Q: The target is a Trm112 family protein from Pseudomonadota: MDTKHLDMIVCPVTKSPLQHLDSERLAQMNTAIDAGGVHNHAEQSVSESLGEALVTHDGRVIYPIVDGIPILLEEESIDWNQIVE

The starting minibinder is: QSEEKEKYYYKIIEELINSFDFDDLLKLLKEKAKTDEDKEKVEKATKKYERFIKLFLKYKKSPGFEQVFPFIFESLNNILKEFENMFELAKKRQ

This is the structural model for those sequences.
Amino acid sequence: MDTKHLDMIVCPVTKSPLQHLDSERLAQMNTAIDAGGVHNHAEQSVSESLGEALVTHDGRVIYPIVDGIPILLEEESIDWNQIVE
Amino acid sequence: QSEEKEKYYYKIIEELINSFDFDDLLKLLKEKAKTDEDKEKVEKATKKYERFIKLFLKYKKSPGFEQVFPFIFESLNNILKEFENMFELAKKRQ
């Protein structure tokens, strides 16, 4: 994903800036996804590993990137606390 | 921004989709795919197009299409390039 456009993208809920989810945390998320315990905000099971994602500055809300498109929809967002706790 | 601006960006993508008969193109590519490698490429492109349409329709009901428009436009353009390349290869085998 082009990082130039990243400066123009904000969280659809809080309007705060988004940043790339780093590779270590993305790998942790994908491990949890593969184990089958991850749900999005709409309580739908997340079943496919993510190639990229965005995260809020506080590290709490994850937005998938699918086929180069950031999925900036609250219902598709993932709460990081599912992954760590 | 304004609801009118969001509708403008959405309409651009709709018109691009409607200017190409993607369902017919995919059907033709499936018919012309002869090797397992070609069939896999067509299947992957089909799934990518289906994901694109589902996402595009979800944004119709959500604010914020303007900020993702560049990504959606680029994704559709890349899908078109993939179909065009596969179609040109299929023509060479005729």
């Amino acid at each position: 994903m082009d990082t130039k456009h990243l400066d123009m993208i904000v969280c659809p809920v809080t309007k705060s800036p988004l940043q790339h989810l780093d590779s270590e945390r993305l790998a942790q998320m994908n491990t949890a996804i593969d184990a089958g315990g991850v749900h999005n905000h709409a309580e739908q099971s997340v079943s496919e590993s993510l190639g990229e994602a965005l995260v809020t500055h506080d590290g709490r809300v994850i937005y998938p990137i699918v086929d180069g498109i950031p999925i900036l929809l609250e219902e598709e967002s993932i709460d990081w606390n599912q992954i760590v706790e | 921004q304004s609801e009118e601006k969001e509708k403008y960006y959405y309409k651009i993508i709709e018109e691009l989709i409607n200017s190409f008969d993607f369902d017919d193109l995919l059907k033709l590519l499936k018919e012309k795919a002869k090797t397992d490698e070609d069939k896999e490429k067509v299947e992957k492109a089909t799934k990518k197009y289906e994901r694109f349409i589902k996402l595009f329709l979800k944004y119709k009901k959500s604010p914020g299409f303007e900020q993702v428009f560049p990504f959606i436009f680029e994704s559709l353009n890349n899908i078109l390039k993939e179909f065009e390349n596969m179609f040109e290869l299929a023509k060479k085998r005729q």

A: The structures, and the effect of each edit, are inferred from predictions rather than measured.

Q: Does I53→L make the binder less effective at binding the target?

A: No, it is predicted to be about equally effective. Neither isomer makes steady contact with the target from this helix 3 position. The parent sequence, meaning the best design so far, keeps I53.

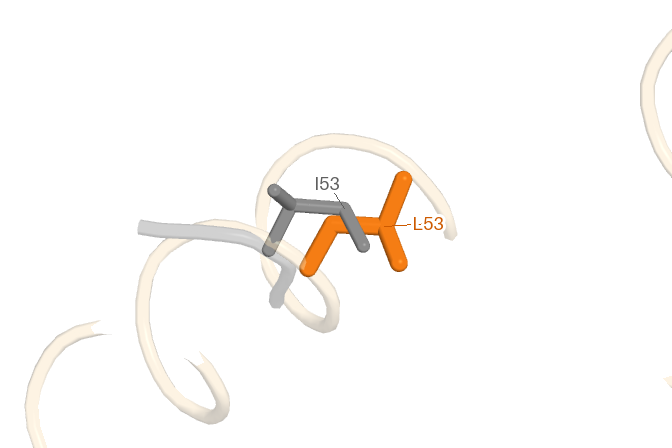
I53→L, with the old side chain gray and the new one orange; target residues, blue in close-ups, are too distant to appear. Only one of the repeated predictions is pictured each time, with dashes for its possible hydrogen bonds; the description keeps to bonds found in a majority of the models.

Q: How does F71→T compare with the parent sequence?

A: It is predicted to fall far short. On helix 4, the binder's F71 rests against target M1, H5, I9, I69 and P70. With threonine, no reliable complex emerges, plausibly because a small polar group cannot cover this mostly nonpolar patch.

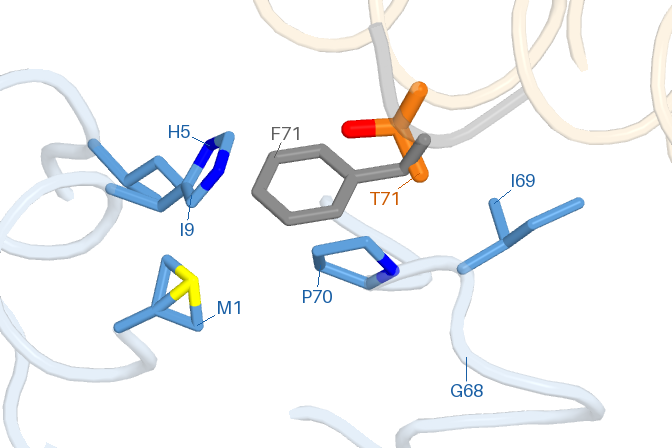
F71→T beside target M1, H5, I9, I69 and P70.

Q: Does K48→E impair binding?

A: Yes, predicted binding is severely impaired. K48, on binder helix 3, only grazes target D67, yet the glutamate variant finds no convincing placement. Repulsion between the two acids may be responsible.

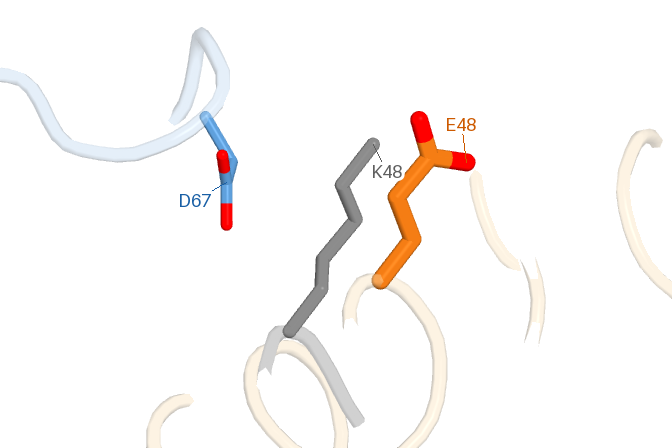
K48→E beside target D67.

Q: Does binding get worse or better with K48→R/L55→R/Y59→L/S75→L?

A: Worse, according to the prediction. Binder R48 has no steady partner, and R55 meets target V66 instead of I69 and I71. Binder L59 touches target I71 and L73 but lacks tyrosine's hydrogen bonds to the target backbone at P70 and L72. Binder L75 reaches target D67 as well as I69, while binder R51 loses its salt bridge to D67. No single edit can be blamed.

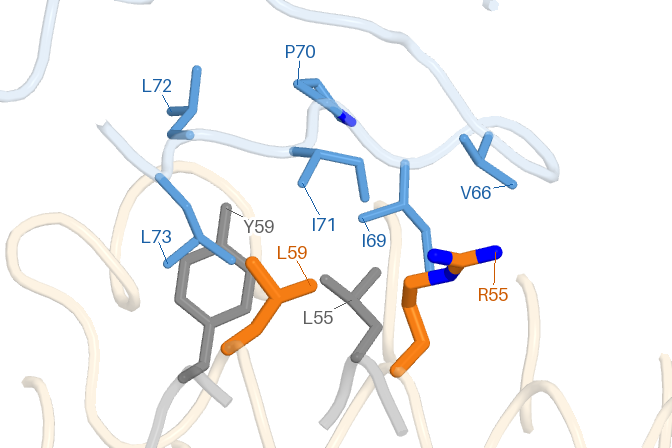
Y59→L/L55→R with target V66 and I69 through L73.

Q: Suppose S62→M is introduced. What happens to binding?

A: Predicted binding drops sharply, with no dependable docking. The binder's S62 sits in a loop, just brushing target L73 and E75. Methionine might crowd that edge, but such faint contacts do not explain the loss.

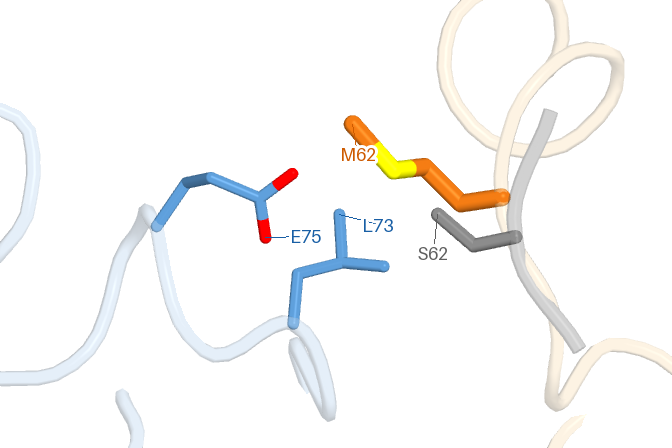
S62→M near target L73 and E75.

Q: Would V68→M disrupt binding?

A: No, modelled binding looks about the same. This helix 4 residue trades target L72 for I69 and I71. Binder Y59 exchanges its hydrogen bonds to the target backbone for one to target E76, and binder L55 trades target I71 for V66. Gains and losses may cancel, and the parent sequence remains the starting one.

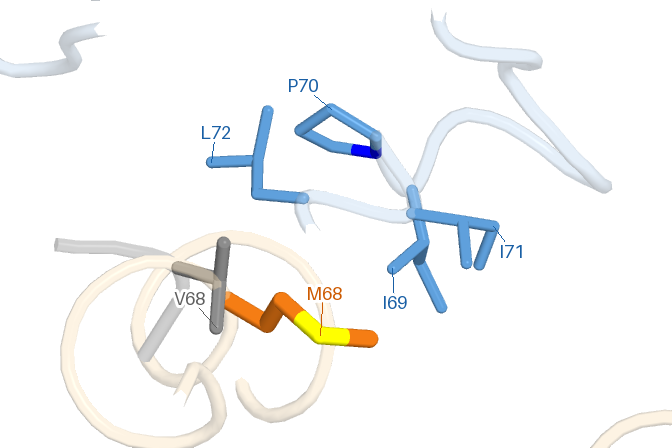
V68→M with target I69, P70, I71 and L72.

Q: Does Q67→I render the binder less effective?

A: Yes, far less effective in the prediction. Q67, on binder helix 4, hydrogen-bonds to the backbone of target V10 and lies against target L72. Isoleucine's side chain cannot form that bond, which may be why no clear binding arrangement appears.

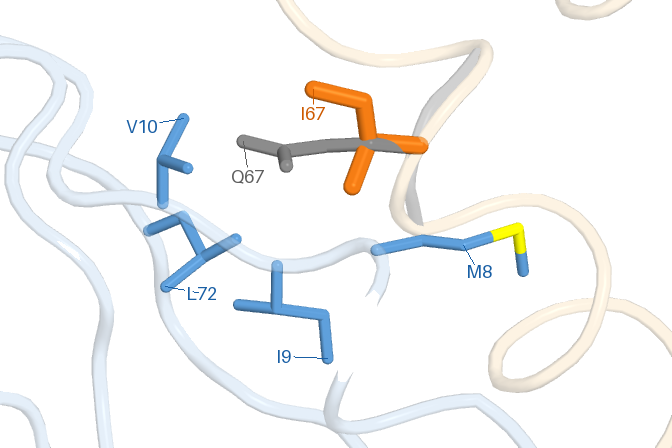
Q67→I with target M8, I9, V10 and L72.

Q: How does Q1→S/L55→Y/F71→Y/I72→L compare with the parent sequence?

A: It is predicted to outperform it, and becomes the new parent sequence. On helix 3, binder Y55 keeps target I71, gives up I69, and reaches V66 and E76. Binder Y71 holds target M1, I9 and P70 but loses H5 and I69. Binder L72 meets target I69 as isoleucine does, and binder position 1 has no steady contact either way. The broader reach of Y55 may help, though no edit is isolated.

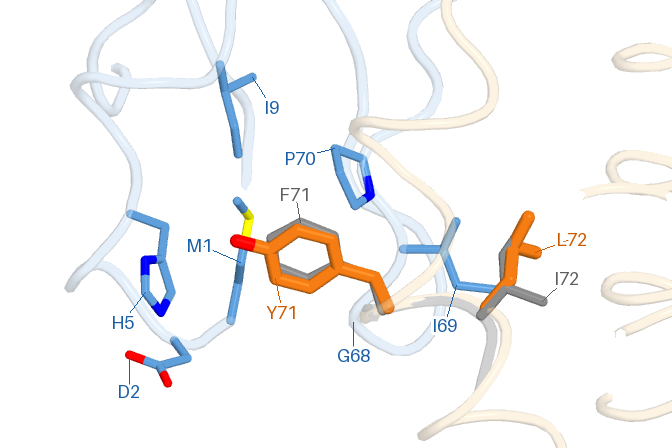
F71→Y/I72→L with target M1, H5, I9, I69 and P70.

Q: Does Y59→M/Q67→W/Y71→V/S75→N impair binding?

A: Yes, predicted binding suffers greatly. Binder M59 lies against target I71 and L73, and W67 against target M8, both without the former hydrogen bonds to the target backbone. Binder V71 touches target H5 and P70 but leaves M1 and I9. A new hydrogen bond from binder N75 to the backbone of target D67 apparently cannot compensate.

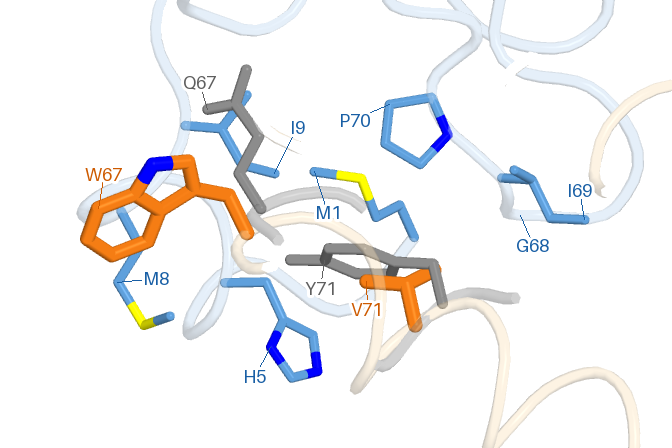
Y71→V/Q67→W with target M1, H5, M8, I9 and P70.

Q: Is binding worse or better with Y59→L alone?

A: Better, the prediction suggests, and the edit joins the parent sequence. Leucine keeps this helix 3 position against target L73 while giving up the backbone hydrogen bonds to target P70 and L72. A compact nonpolar group may fit more easily, though the contacts alone do not explain the gain. The earlier losing candidate also contains this edit, so a group's result need not hold for each member.

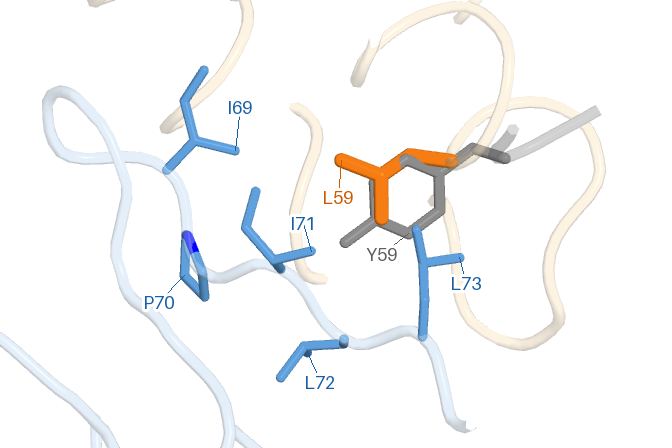
Y59→L with target I69 through L73.

Q: What happens to binding if K58→F is introduced?

A: Expected binding decreases steeply. K58, on binder helix 3, lays its side chain against target L73 and forms a salt bridge with target E76. Phenylalanine preserves only the L73 contact, suggesting that the charge pairing matters.

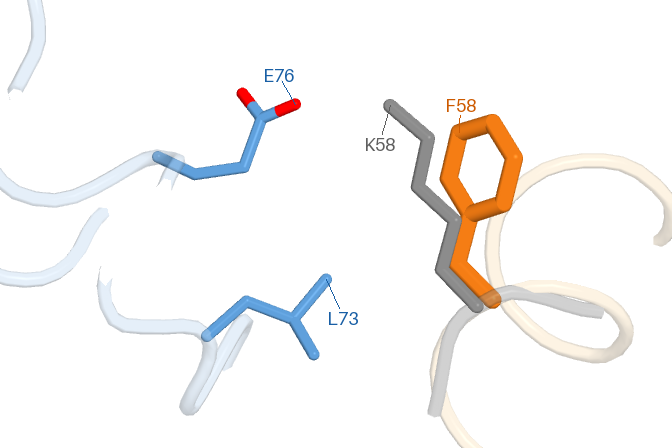
K58→F beside target L73 and E76.

Q: Would F52→S/Y55→F/K58→E/L72→F disrupt binding?

A: Yes, modelled binding is badly disrupted, leaving no trustworthy complex. In the parent sequence, binder F52 skims target I69, binder L72 rests on it, and binder Y55 covers target V66 and I71. K58→E puts an acid where target E76 has a positive partner, a plausible cause that cannot be separated from the other edits.

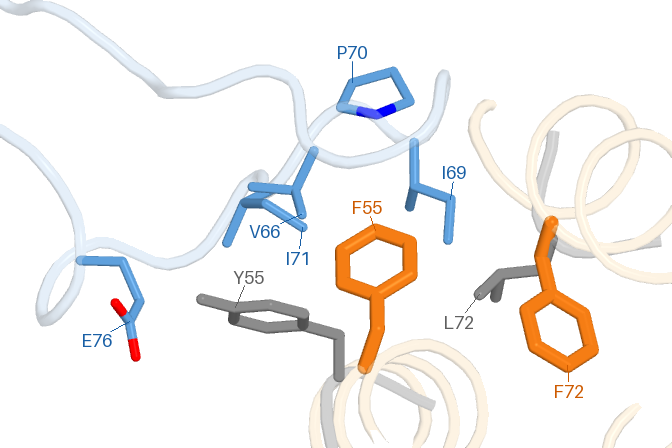
Y55→F/L72→F overlaid on the parent sequence's pose, with target V66, I69, I71 and E76.

Q: Does Q67→E make the binder less effective?

A: Yes, it is predicted to be less effective. Glutamine contacts target I9 and L72 and bonds to the V10 backbone, whereas glutamate only brushes target M8 and I9. Binder Y71 also loses target I9. Like the isoleucine side chain, charged glutamate cannot donate a hydrogen bond, so glutamine's amide probably matters.

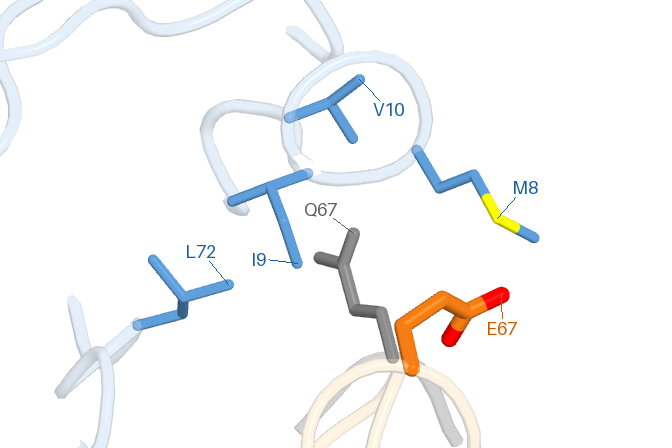
Q67→E with target M8, I9, V10 and L72.

Q: How does N18→K/Y71→V/E74→M/S75→T fare against the parent sequence?

A: It is expected to underperform by a wide margin. Binder positions 18 and 74, on helices 1 and 4, have no steady target contact before or after, and T75 keeps target I69. Binder V71 again leaves target M1 and I9, touching H5, I69 and P70, while the binder's own P70 gains target H5. Losing the ring is the likeliest cause, given F71→T, but is not isolated here.

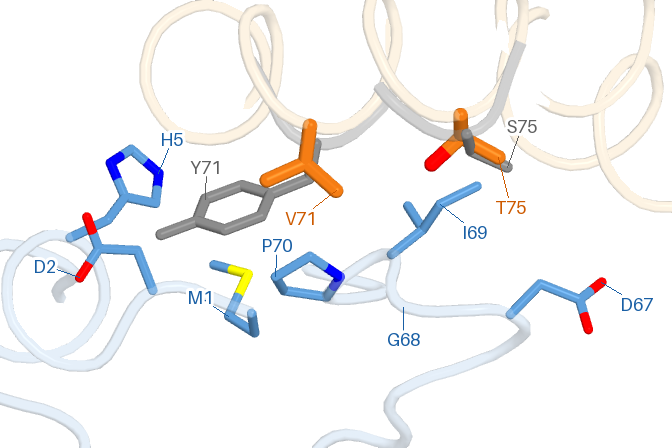
Y71→V/S75→T with target M1, H5, I69 and P70.

Q: Does R51→L/Y55→H/V68→I/L72→Q impair binding?

A: Yes, predicted binding is heavily impaired, and the binder's placement is uncertain. The candidate removes the charge that pairs with target D67 and replaces the leucine on target I69 with a polar residue. It also alters the side chains facing target V66, I71, P70 and L72. Any of these could contribute.

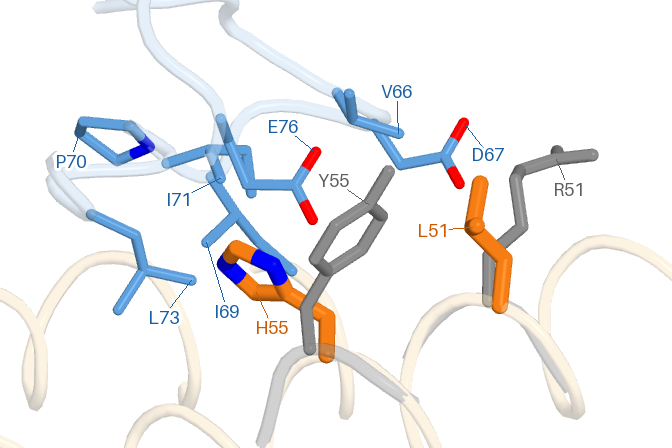
Y55→H/R51→L overlaid on the parent sequence's pose, with target V66, D67 and I71.

Q: Does binding get worse or better with K48→I/R51→L/K58→R/Q67→E?

A: Much worse in the prediction, with no credible docking. Binder K48 and R51 both meet target D67 in the parent sequence, and both lose their charge. Binder R58 stays positive, while Q67→E is unfavorable even alone. The penalties may add up.

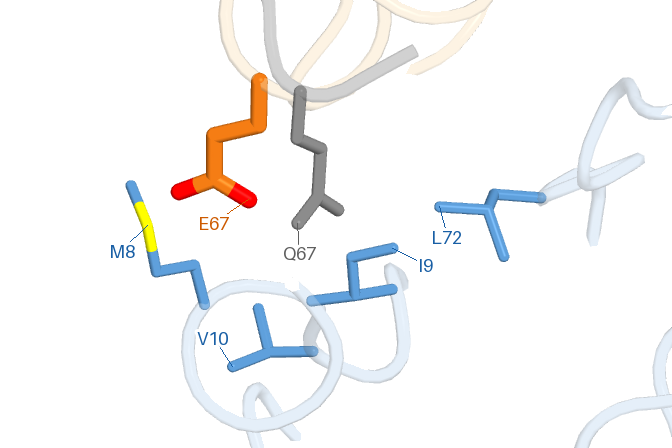
Q67→E overlaid on the parent sequence's pose, with target M8, I9, V10 and L72.

Q: With R51→K/L59→A/S62→D/Y71→T, what happens to binding?

A: Computed binding falls greatly, and no well-defined complex results. Binder K51 stays positive, but A59 offers less surface to target L73, and binder D62 adds charge near target L72 and L73. Y71→T removes the ring covering target M1, I9 and P70, echoing F71→T, although the blame cannot be apportioned.

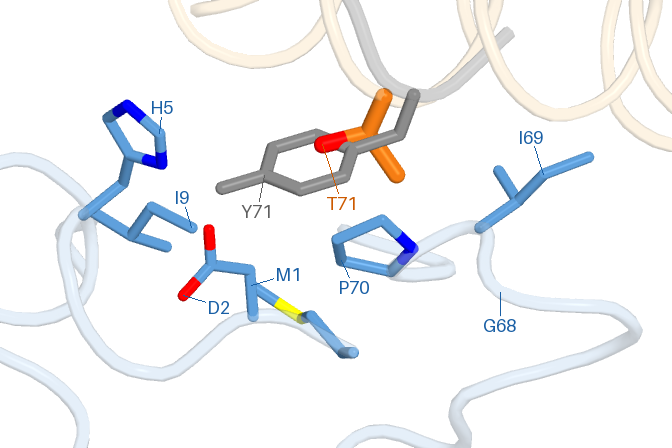
Y71→T overlaid on the parent sequence's pose, with target M1, H5, I9 and P70.

Q: Which design is best overall?

A: The one carrying Q1→S/L55→Y/Y59→L/F71→Y/I72→L, which has a confidently modelled interface and is predicted to bind far better than the start: SSEEKEKYYYKIIEELINSFDFDDLLKLLKEKAKTDEDKEKVEKATKKYERFIKYFLKLKKSPGFEQVFPYLFESLNNILKEFENMFELAKKRQ

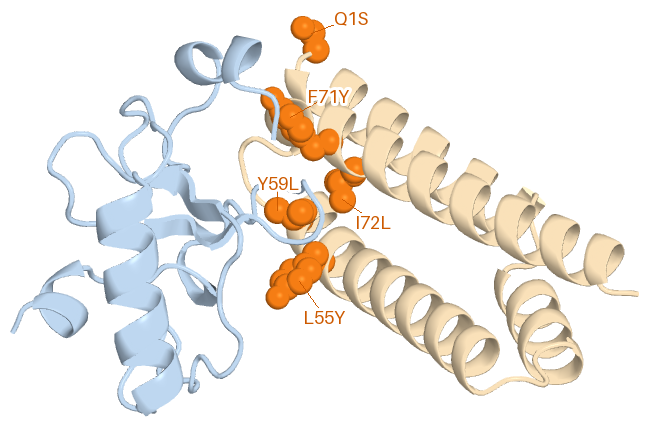
The final complex, with the target pale blue, the binder pale orange and the changed side chains as orange spheres.

Q: What does this target want from a binder?

A: The predictions favor a nonpolar face on helices 3 and 4. It has an aromatic ring at 71 against target M1, I9 and P70, and leucine rather than tyrosine at 59 against target L73. Binder Y55 covers target V66 and I71, binder L72 and S75 meet target I69, and binder V68 meets target P70 and L72, though the individual preferences there are less certain.

They also favor specific polar partners: positive K48 and R51 by target D67, K58 by target E76, and the amide of binder Q67 at the target's V10 backbone. They argue against shrinking binder position 71, putting an acid at 48 or 67, removing the charge at 58, making 67 nonpolar, or placing methionine at 62.